The target is the protein component of ribonuclease P from Clostridia, the small protein that assists the enzyme's catalytic RNA in trimming precursor tRNAs. Everything below, structures and outcomes alike, is a computer model's view of the interface, not a laboratory result.

Target sequence: MSESKHPLALGRKYSLGSNRQHQYVYRKGKSFPGRHLVLIYLKGRDLRLGVSASSKVGNAVVRNRIRRYMREDFRHVKNQLKCGRYILLARTSAPEAGHQALTRDLRAVLERAKLFRDS

The binder is an 81-residue minibinder made of three helices, and this is where it begins.

Starting binder sequence: QQRSEEAAERAREAFREFLSWMERNGGRSGSPLEEARSFFANLKAKVEAGGEKELAEFVDIFFELFIDYIKFLLEERRAAQ

The two are predicted to dock like this:
Amino acid sequence: MSESKHPLALGRKYSLGSNRQHQYVYRKGKSFPGRHLVLIYLKGRDLRLGVSASSKVGNAVVRNRIRRYMREDFRHVKNQLKCGRYILLARTSAPEAGHQALTRDLRAVLERAKLFRDS
Amino acid sequence: QQRSEEAAERAREAFREFLSWMERNGGRSGSPLEEARSFFANLKAKVEAGGEKELAEFVDIFFELFIDYIKFLLEERRAAQ
């Protein structure tokens, strides 16, 4: 059996594991759209992240940059979040909005979804 | 924000319904990718005719993830022989 390369699973050992796990969150989670990204969240006992950017977002360079921004922003807040499985999907506005707007949007979406732990 | 959440869930529900259809019909001859693209085209056309721009965007975004999933499943079947 050979491993295959998939855009959804590429290079993320601490992300959502197999494409099967990613698809389960996609199918069963709840969507929380922001201005520049969509969060899909599924309650769980672990903390896992998947990031995605469709071809509508831009070329490969743009998509890789946007995925990097979302992972960096998530890493910054992950210790304050409830456990569960998170998918972040870039919206088509993300490249023009820039990293600062994406950072604010992620935090706003997480707050609206009530995913920050009690302080 | 509630309208955006409803639109995103409507898009995901449509693709869940297609996945259920595939499970019931997975043994039939034909091309699952062609069936998925036809389903998407019909869904996209209906959404655009309704003027729901945000729903159309979510359909586009979720469809590409969905197509990647179907390609992954087909590749697993070939590798499993």

The target site mixes three kinds of surface. One is greasy: Y26, P33, V38, I40 and L89. One is polar: N19, Q23, S31, S54, S55 and T92. The third is strongly basic, with R20, R27, K56, R91 and R112 spread around the rim. The binder meets it with helices 1 and 3. In the starting model, helix 1 lays S4 and E5 against the target's P33, while E9 and R12 hydrogen-bond around S31 and R16 reaches R27. On helix 3, E54 and E57 pair with the target's R91, E64 hydrogen-bonds to S55, and F58, I61, F62 and L65 cover the greasy patch. Further along, Y69 touches Q23, F72 touches N19, and E76 pairs with R20. Each mutant below is built on the running best, which at the outset is this starting design.

When E54->L + E64->M + E75->P is introduced into the running best, binding to the target is predicted to decline sharply, so the starting design stays in place. All three mutations sit on helix 3. Before them, E54 forms a salt bridge with the target's R91, E64 hydrogen-bonds to S55 and lies against S54, and E75 has no steady contact. Afterward the model settles on no trustworthy placement, so the new contacts cannot be read. Two acidic side chains give way to greasy ones beside a basic, polar surface, which may contribute, as may a proline placed within a helix.

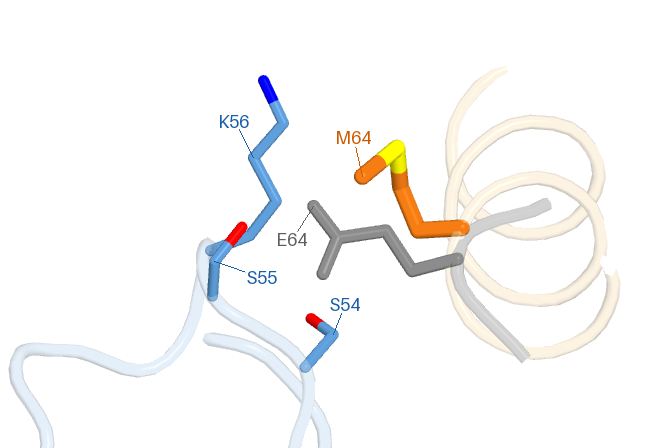
The mutation E64->M in close-up, laid onto the earlier design's pose, with the old side chain gray, the new one orange and the target's S54, S55 and K56 in blue. Throughout, dashed lines are the polar contacts of just the one model drawn; some don't hold up in repeat predictions, and the text doesn't count them.

Annotation for L19->Q + Y69->H: probably a worse binder, and not carried forward. L19, on helix 1, rests against the target's R27, whereas Q19 makes only slight contact there. Y69, on helix 3, lies against Q23; H69 keeps that contact and adds a hydrogen bond to N19. Elsewhere the binder's R12 loses its contact with I40. The weakened contacts on helix 1 may outweigh the new hydrogen bond, but the model does not separate the two mutations.

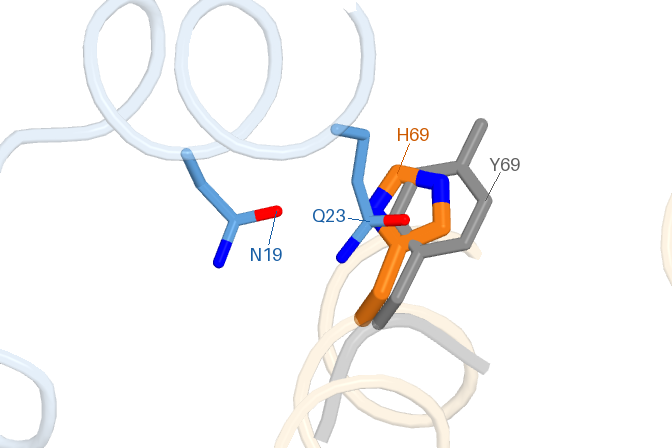
The mutation Y69->H in close-up, with the target's N19 and Q23.

Adding A8->V + E9->R to the binder should make binding no different, and the running best is unchanged. Both positions are on helix 1. A8 only grazes the target's S31 and P33, while the larger V8 rests firmly against both. E9 hydrogen-bonds to S31, through its side chain and also to its backbone, and R9 holds nothing steadily. F58 also loses its contact with P33, and Q1 its hydrogen bond to R112. A fair inference is that the extra greasy contact from V8 roughly pays for the lost polar ones.

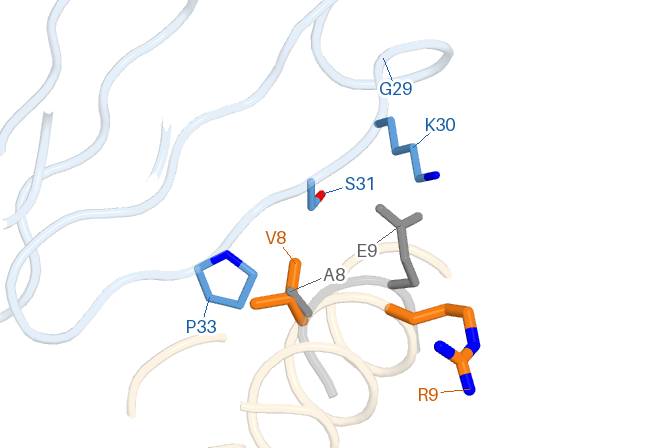
The mutations A8->V and E9->R in close-up, with the target's G29, K30, S31 and P33.

Binding to the target under E5->Q + E64->S is predicted to be impaired, so this mutant is set aside. At the start of helix 1, Q5 lies against the target's P33 just as E5 does. The larger change is on helix 3: E64 gives up its hydrogen bonds to S55 and its contact with S54, and the short S64 does little more than graze S52. F62 gains contact with I40 while R12 loses it. Serine is probably too small to replace what glutamate does here, though E5->Q is not tested separately.

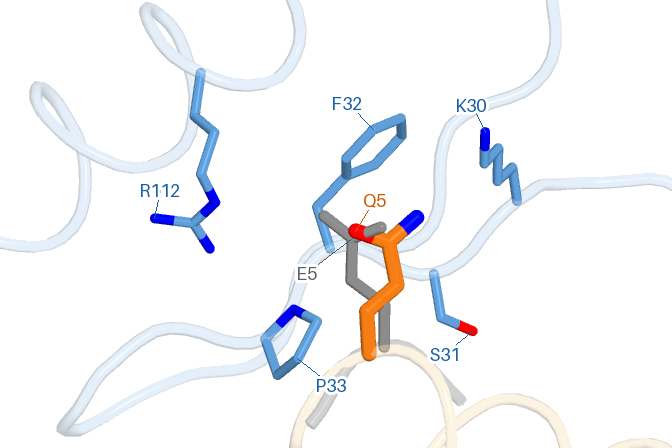
The mutation E5->Q in close-up, with the target's K30, S31, P33 and R112 among the residues drawn.

Under S4->D + E57->Q + F62->Y, predicted affinity for the target goes down steeply, and the running best stands. D4, on helix 1, barely reaches the target's P33, which S4 rests against. On helix 3, E57 has both a salt bridge with R91 and hydrogen bonds to T92; Q57 keeps only a hydrogen bond to R91. Y62 gains a hydrogen bond to S31 and contact with I40, but the backbone hydrogen bond that F62 makes to Y26 disappears. E54 also loses its salt bridge with R91. Neutral glutamine cannot form a salt bridge with arginine, a likely part of the drop.

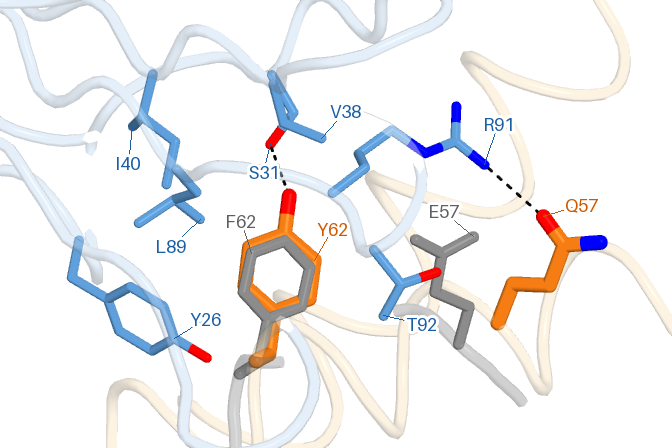
The mutations E57->Q and F62->Y in close-up, with the target's Y26, S31, R91 and T92 among the residues drawn.

The effect of F72->N + E76->Y on binding, judged against the running best, is a predicted reduction, and neither mutation is kept. Both lie near the end of helix 3. N72 still touches the target's N19, as F72 does. E76 forms a salt bridge with R20, while Y76 has no steady partner. R12, far away on helix 1, also loses contact with I40. Replacing an acid that faces an arginine with an uncharged ring plausibly costs attraction, though the smaller N72 may matter too.

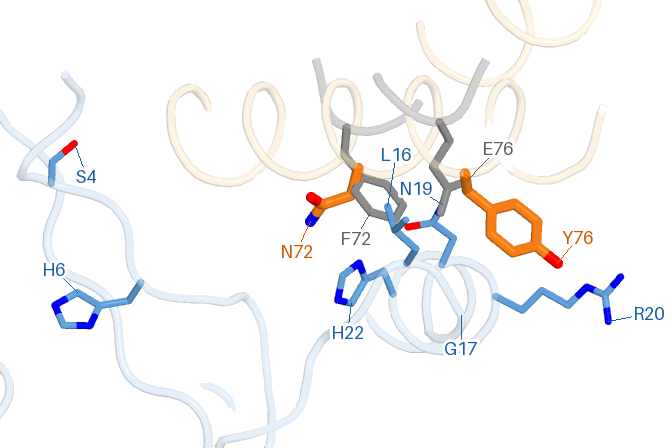
The mutations F72->N and E76->Y in close-up, with the target's N19 and R20 among the residues drawn.

When Q1->E + S4->V is introduced into the running best, binding is predicted to decline, so the starting design remains the reference. At the binder's tip, Q1 hydrogen-bonds to the target's R112, and E1 replaces that with a salt bridge. V4 lies against P33 as S4 does. Locally, nothing looks worse. The one recorded loss is E54's salt bridge with R91 on helix 3, which may account for some of the decline, but the contacts do not clearly explain it.

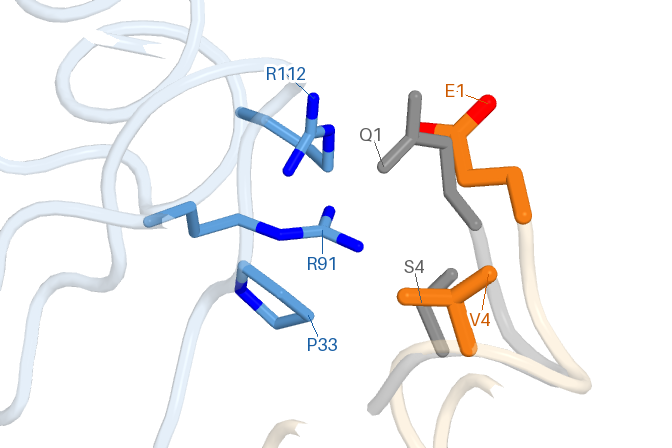
The mutations Q1->E and S4->V in close-up, with the target's P33, R91 and R112.

Annotation for S4->E + R12->F: probably a worse binder, so neither mutation moves forward. Both are on helix 1. E4 leaves the target's P33 and forms a salt bridge with R91, while E54 loses its own bridge to that same arginine. R12 hydrogen-bonds to the backbone of Y26 and G29 and to S31; F12 instead lies against Y26, G29 and I40. E5 gains a salt bridge with R112, yet E9 and E57 each lose a hydrogen bond. The new contacts perhaps fail to repay the polar ones given up.

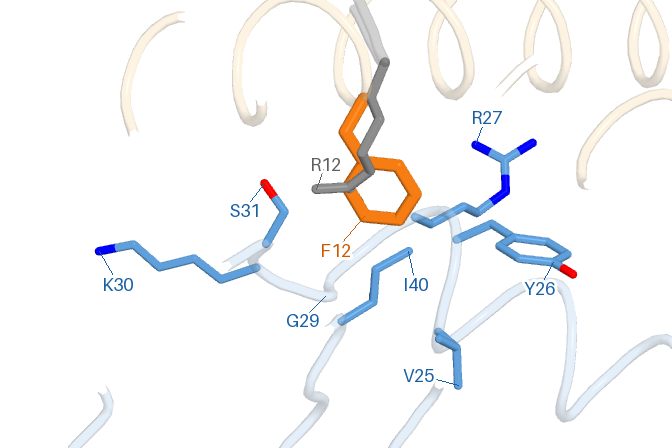
The mutation R12->F in close-up, with the target's Y26, G29, S31 and I40 among the residues drawn.

Adding Q1->Y + E64->W + F72->Y to the binder should make binding far weaker, and the running best is retained. Y1 still lies against the target's R112 but loses the hydrogen bond Q1 makes. On helix 3, W64 touches S54 and has none of E64's hydrogen bonds to S55. Y72 shifts from N19 to R20. E5 picks up a salt bridge with R112, evidently not enough to compensate. A large, mostly greasy ring is probably a poor match for the polar serines, although three mutations share the result.

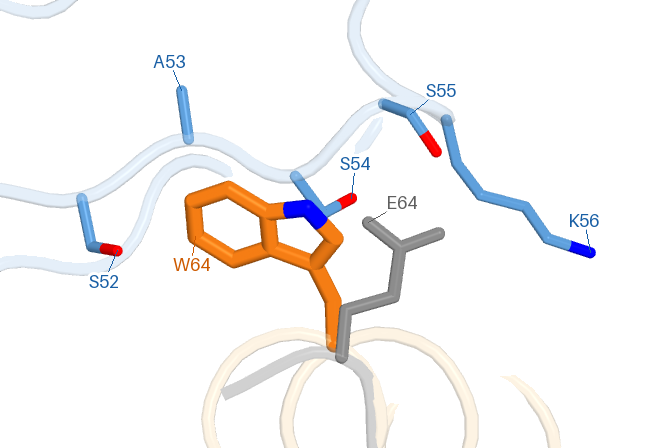
The mutation E64->W in close-up, with the target's S54, S55 and K56 among the residues drawn.

Binding to the target under E9->L + E57->D is predicted to be badly impaired, and the mutant is dropped. L9, on helix 1, loses both hydrogen bonds that E9 makes to the target's S31. D57, on helix 3, keeps the salt bridge with R91 but loses the hydrogen bonds to T92. R16 also loses its hydrogen bond to the backbone of R27. Aspartate carries the same charge as glutamate on a shorter side chain, so reach may be what is missing at position 57; the share due to E9->L is unknown.

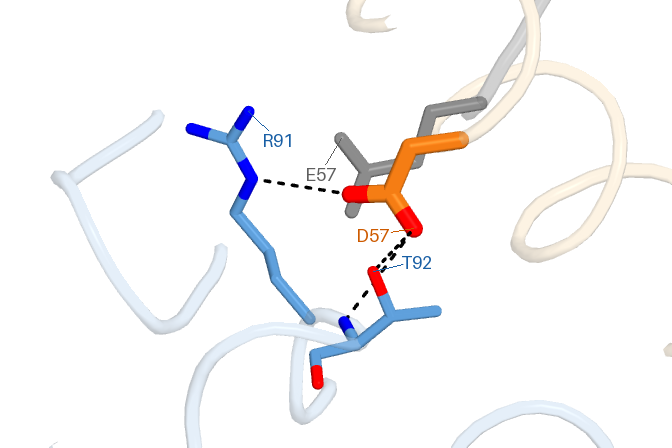
The mutation E57->D in close-up, with the target's R91 and T92.

Under Q1->N + F66->L, predicted affinity for the target goes up, and this mutant becomes the running best. N1 gives up all steady contact with the target's R112. L66, on helix 3, has no steady contact either, where F66 only brushes Y26. Elsewhere, E5 gains a salt bridge with R112, A8 settles against P33, and E9 touches K30, while R12 loses I40 and F62 loses L89. The gain may come from these rearrangements, but the contacts do not firmly explain it, nor say which mutation matters.

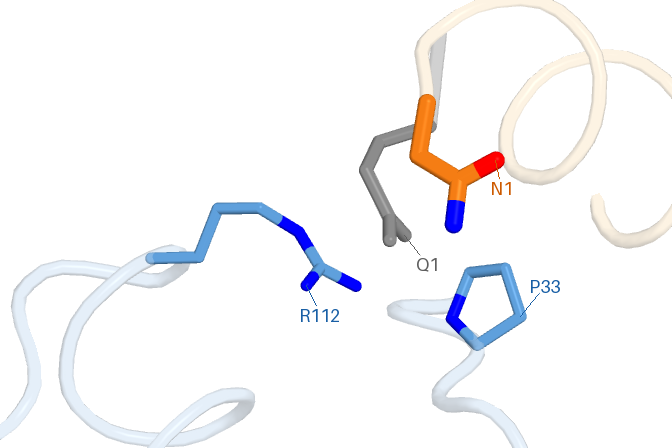
The mutation Q1->N in close-up, with the target's P33 and R112.

The effect of R12->L + L19->Q + L66->M on binding, judged against the running best, is a predicted improvement, so all three mutations are carried forward. On helix 1, R12 hydrogen-bonds to the backbone of the target's Y26, R27 and G29, and L12 keeps only greasy contact with Y26. Q19 trades L19's contact with Q23 for a hydrogen bond and still rests against R27. M66, on helix 3, touches nothing steadily, like L66. E9 loses its contacts with S31 and K30. R16 gains hydrogen bonds to the backbone of Y26 and G29, so it may take over much of R12's former role.

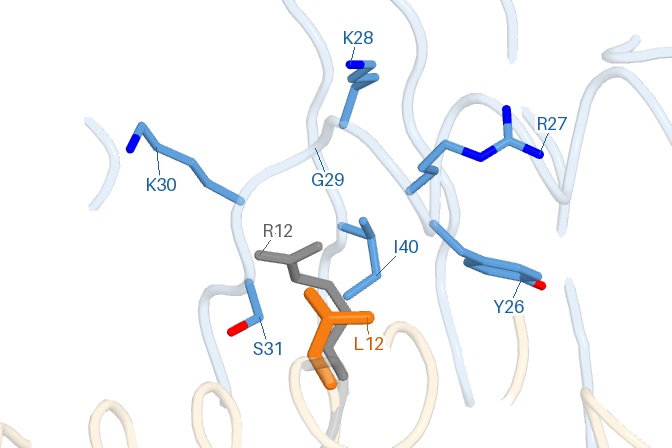
The mutation R12->L in close-up, with the target's Y26, R27, G29 and S31 among the residues drawn.

When F15->L + E64->F + L65->V is introduced into the running best, binding is predicted to decline sharply, and the running best holds. F15, on helix 1, lies against the target's Y26. On helix 3, L65 covers Y26 and L89 while E64 hydrogen-bonds to S55. With the mutations the model finds no placement it can trust, so no new contacts can be described. Two greasy side chains shrink and one acid is lost, any of which could plausibly hurt.

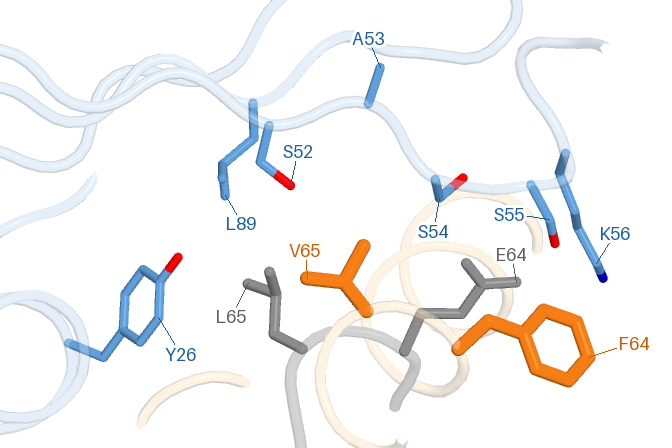
The mutations E64->F and L65->V in close-up, laid onto the earlier design's pose, with the target's Y26, S54, S55 and L89 among the residues drawn.

Annotation for E54->K + E64->V + L73->F: probably a much worse binder, and not adopted. All three mutations are on helix 3. E54 has a salt bridge with the target's R91, and K54 has no steady contact. V64 still touches S54 but loses the hydrogen bonds to S55. F73 reaches nothing steadily, where L73 only grazes R20. E57 also loses some contact with R91, though E9 regains a hydrogen bond to S31. Lysine probably repels the arginine that glutamate attracts.

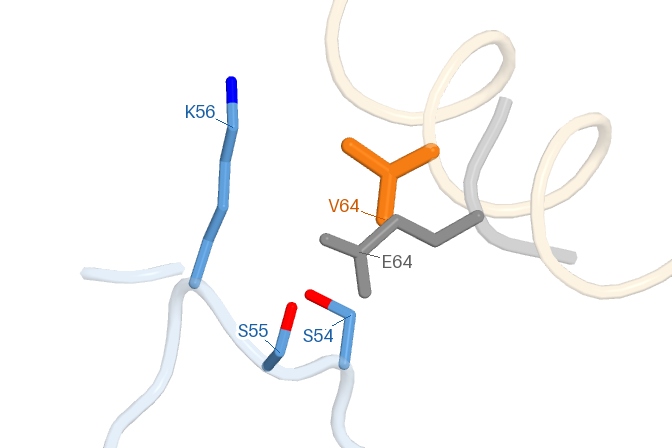
The mutation E64->V in close-up, with the target's S54, S55 and K56.

Adding S20->D + E64->F to the binder should make binding far weaker, so the running best is untouched. S20, on helix 1, has no steady contact, and D20 forms a salt bridge with the target's R27. F64, on helix 3, lies against S54 and K56 but loses the hydrogen bonds to S55, and E57 loses one to T92. The new salt bridge evidently does not rescue the mutant; the loss of E64's polar contacts is the likelier problem.

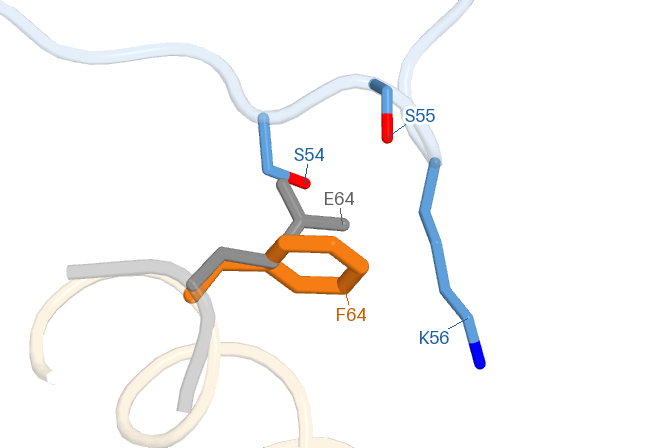
The mutation E64->F in close-up beside S20->D, with the target's S54, S55 and K56.

Binding to the target under E64->F + I70->L is predicted to be badly impaired, and the running best is kept. I70 and L70, both on helix 3, have no steady contact with the target. F64 again touches S54 and K56 without the hydrogen bonds to S55, while E9 regains its hydrogen bonds to S31. With position 70 silent at the interface, suspicion falls on E64->F, though the pair is not split.

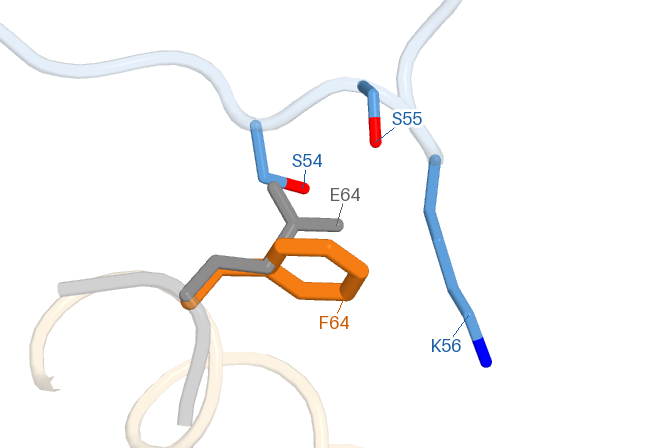
The mutation E64->F in close-up beside I70->L, with the target's S54, S55 and K56.

The overall best is therefore the R12->L + L19->Q + L66->M mutant. Relative to the starting design it carries Q1->N, R12->L, L19->Q and F66->M, and it is predicted to bind far better, through a confidently modelled interface.

Final binder sequence: NQRSEEAAERALEAFREFQSWMERNGGRSGSPLEEARSFFANLKAKVEAGGEKELAEFVDIFFELMIDYIKFLLEERRAAQ

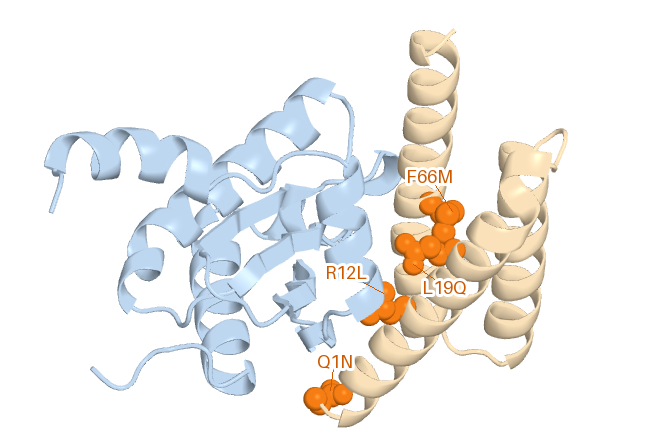
The whole final complex, with the target in pale blue, the binder in pale orange and the side chains that differ from the start as orange spheres.

What this target wants, according to the predictions, is a greasy center framed by well-placed acids. On helix 3, glutamate is favored at 54 and 57, facing the target's R91, with 57 also reaching T92. Glutamate is favored at 64 too, hydrogen-bonding to S55: serine, methionine, tryptophan, valine and phenylalanine there all appear in mutants predicted to be worse, though never alone. E76 suits R20 in the same way. Between these acids, F58, I61, F62 and L65 cover V38, L89 and Y26, and large greasy side chains look right.

On helix 1, S4, E5 and A8 sit against P33, and F15 against Y26. Leucine at 12 and glutamine at 19 belong to the best design, with R16 holding the backbone of Y26, R27 and G29. Yet L19->Q also appears in a weaker mutant, so its value may depend on its neighbors. E9's hydrogen bonds to S31 seem dispensable, since the best design lacks them.

The predictions advise against greasy or very short side chains at 64, and against losing the acid at 54 or shortening it at 57. They also caution against judging a mutation by one new contact: several mutants gain a salt bridge and are still predicted to bind less well.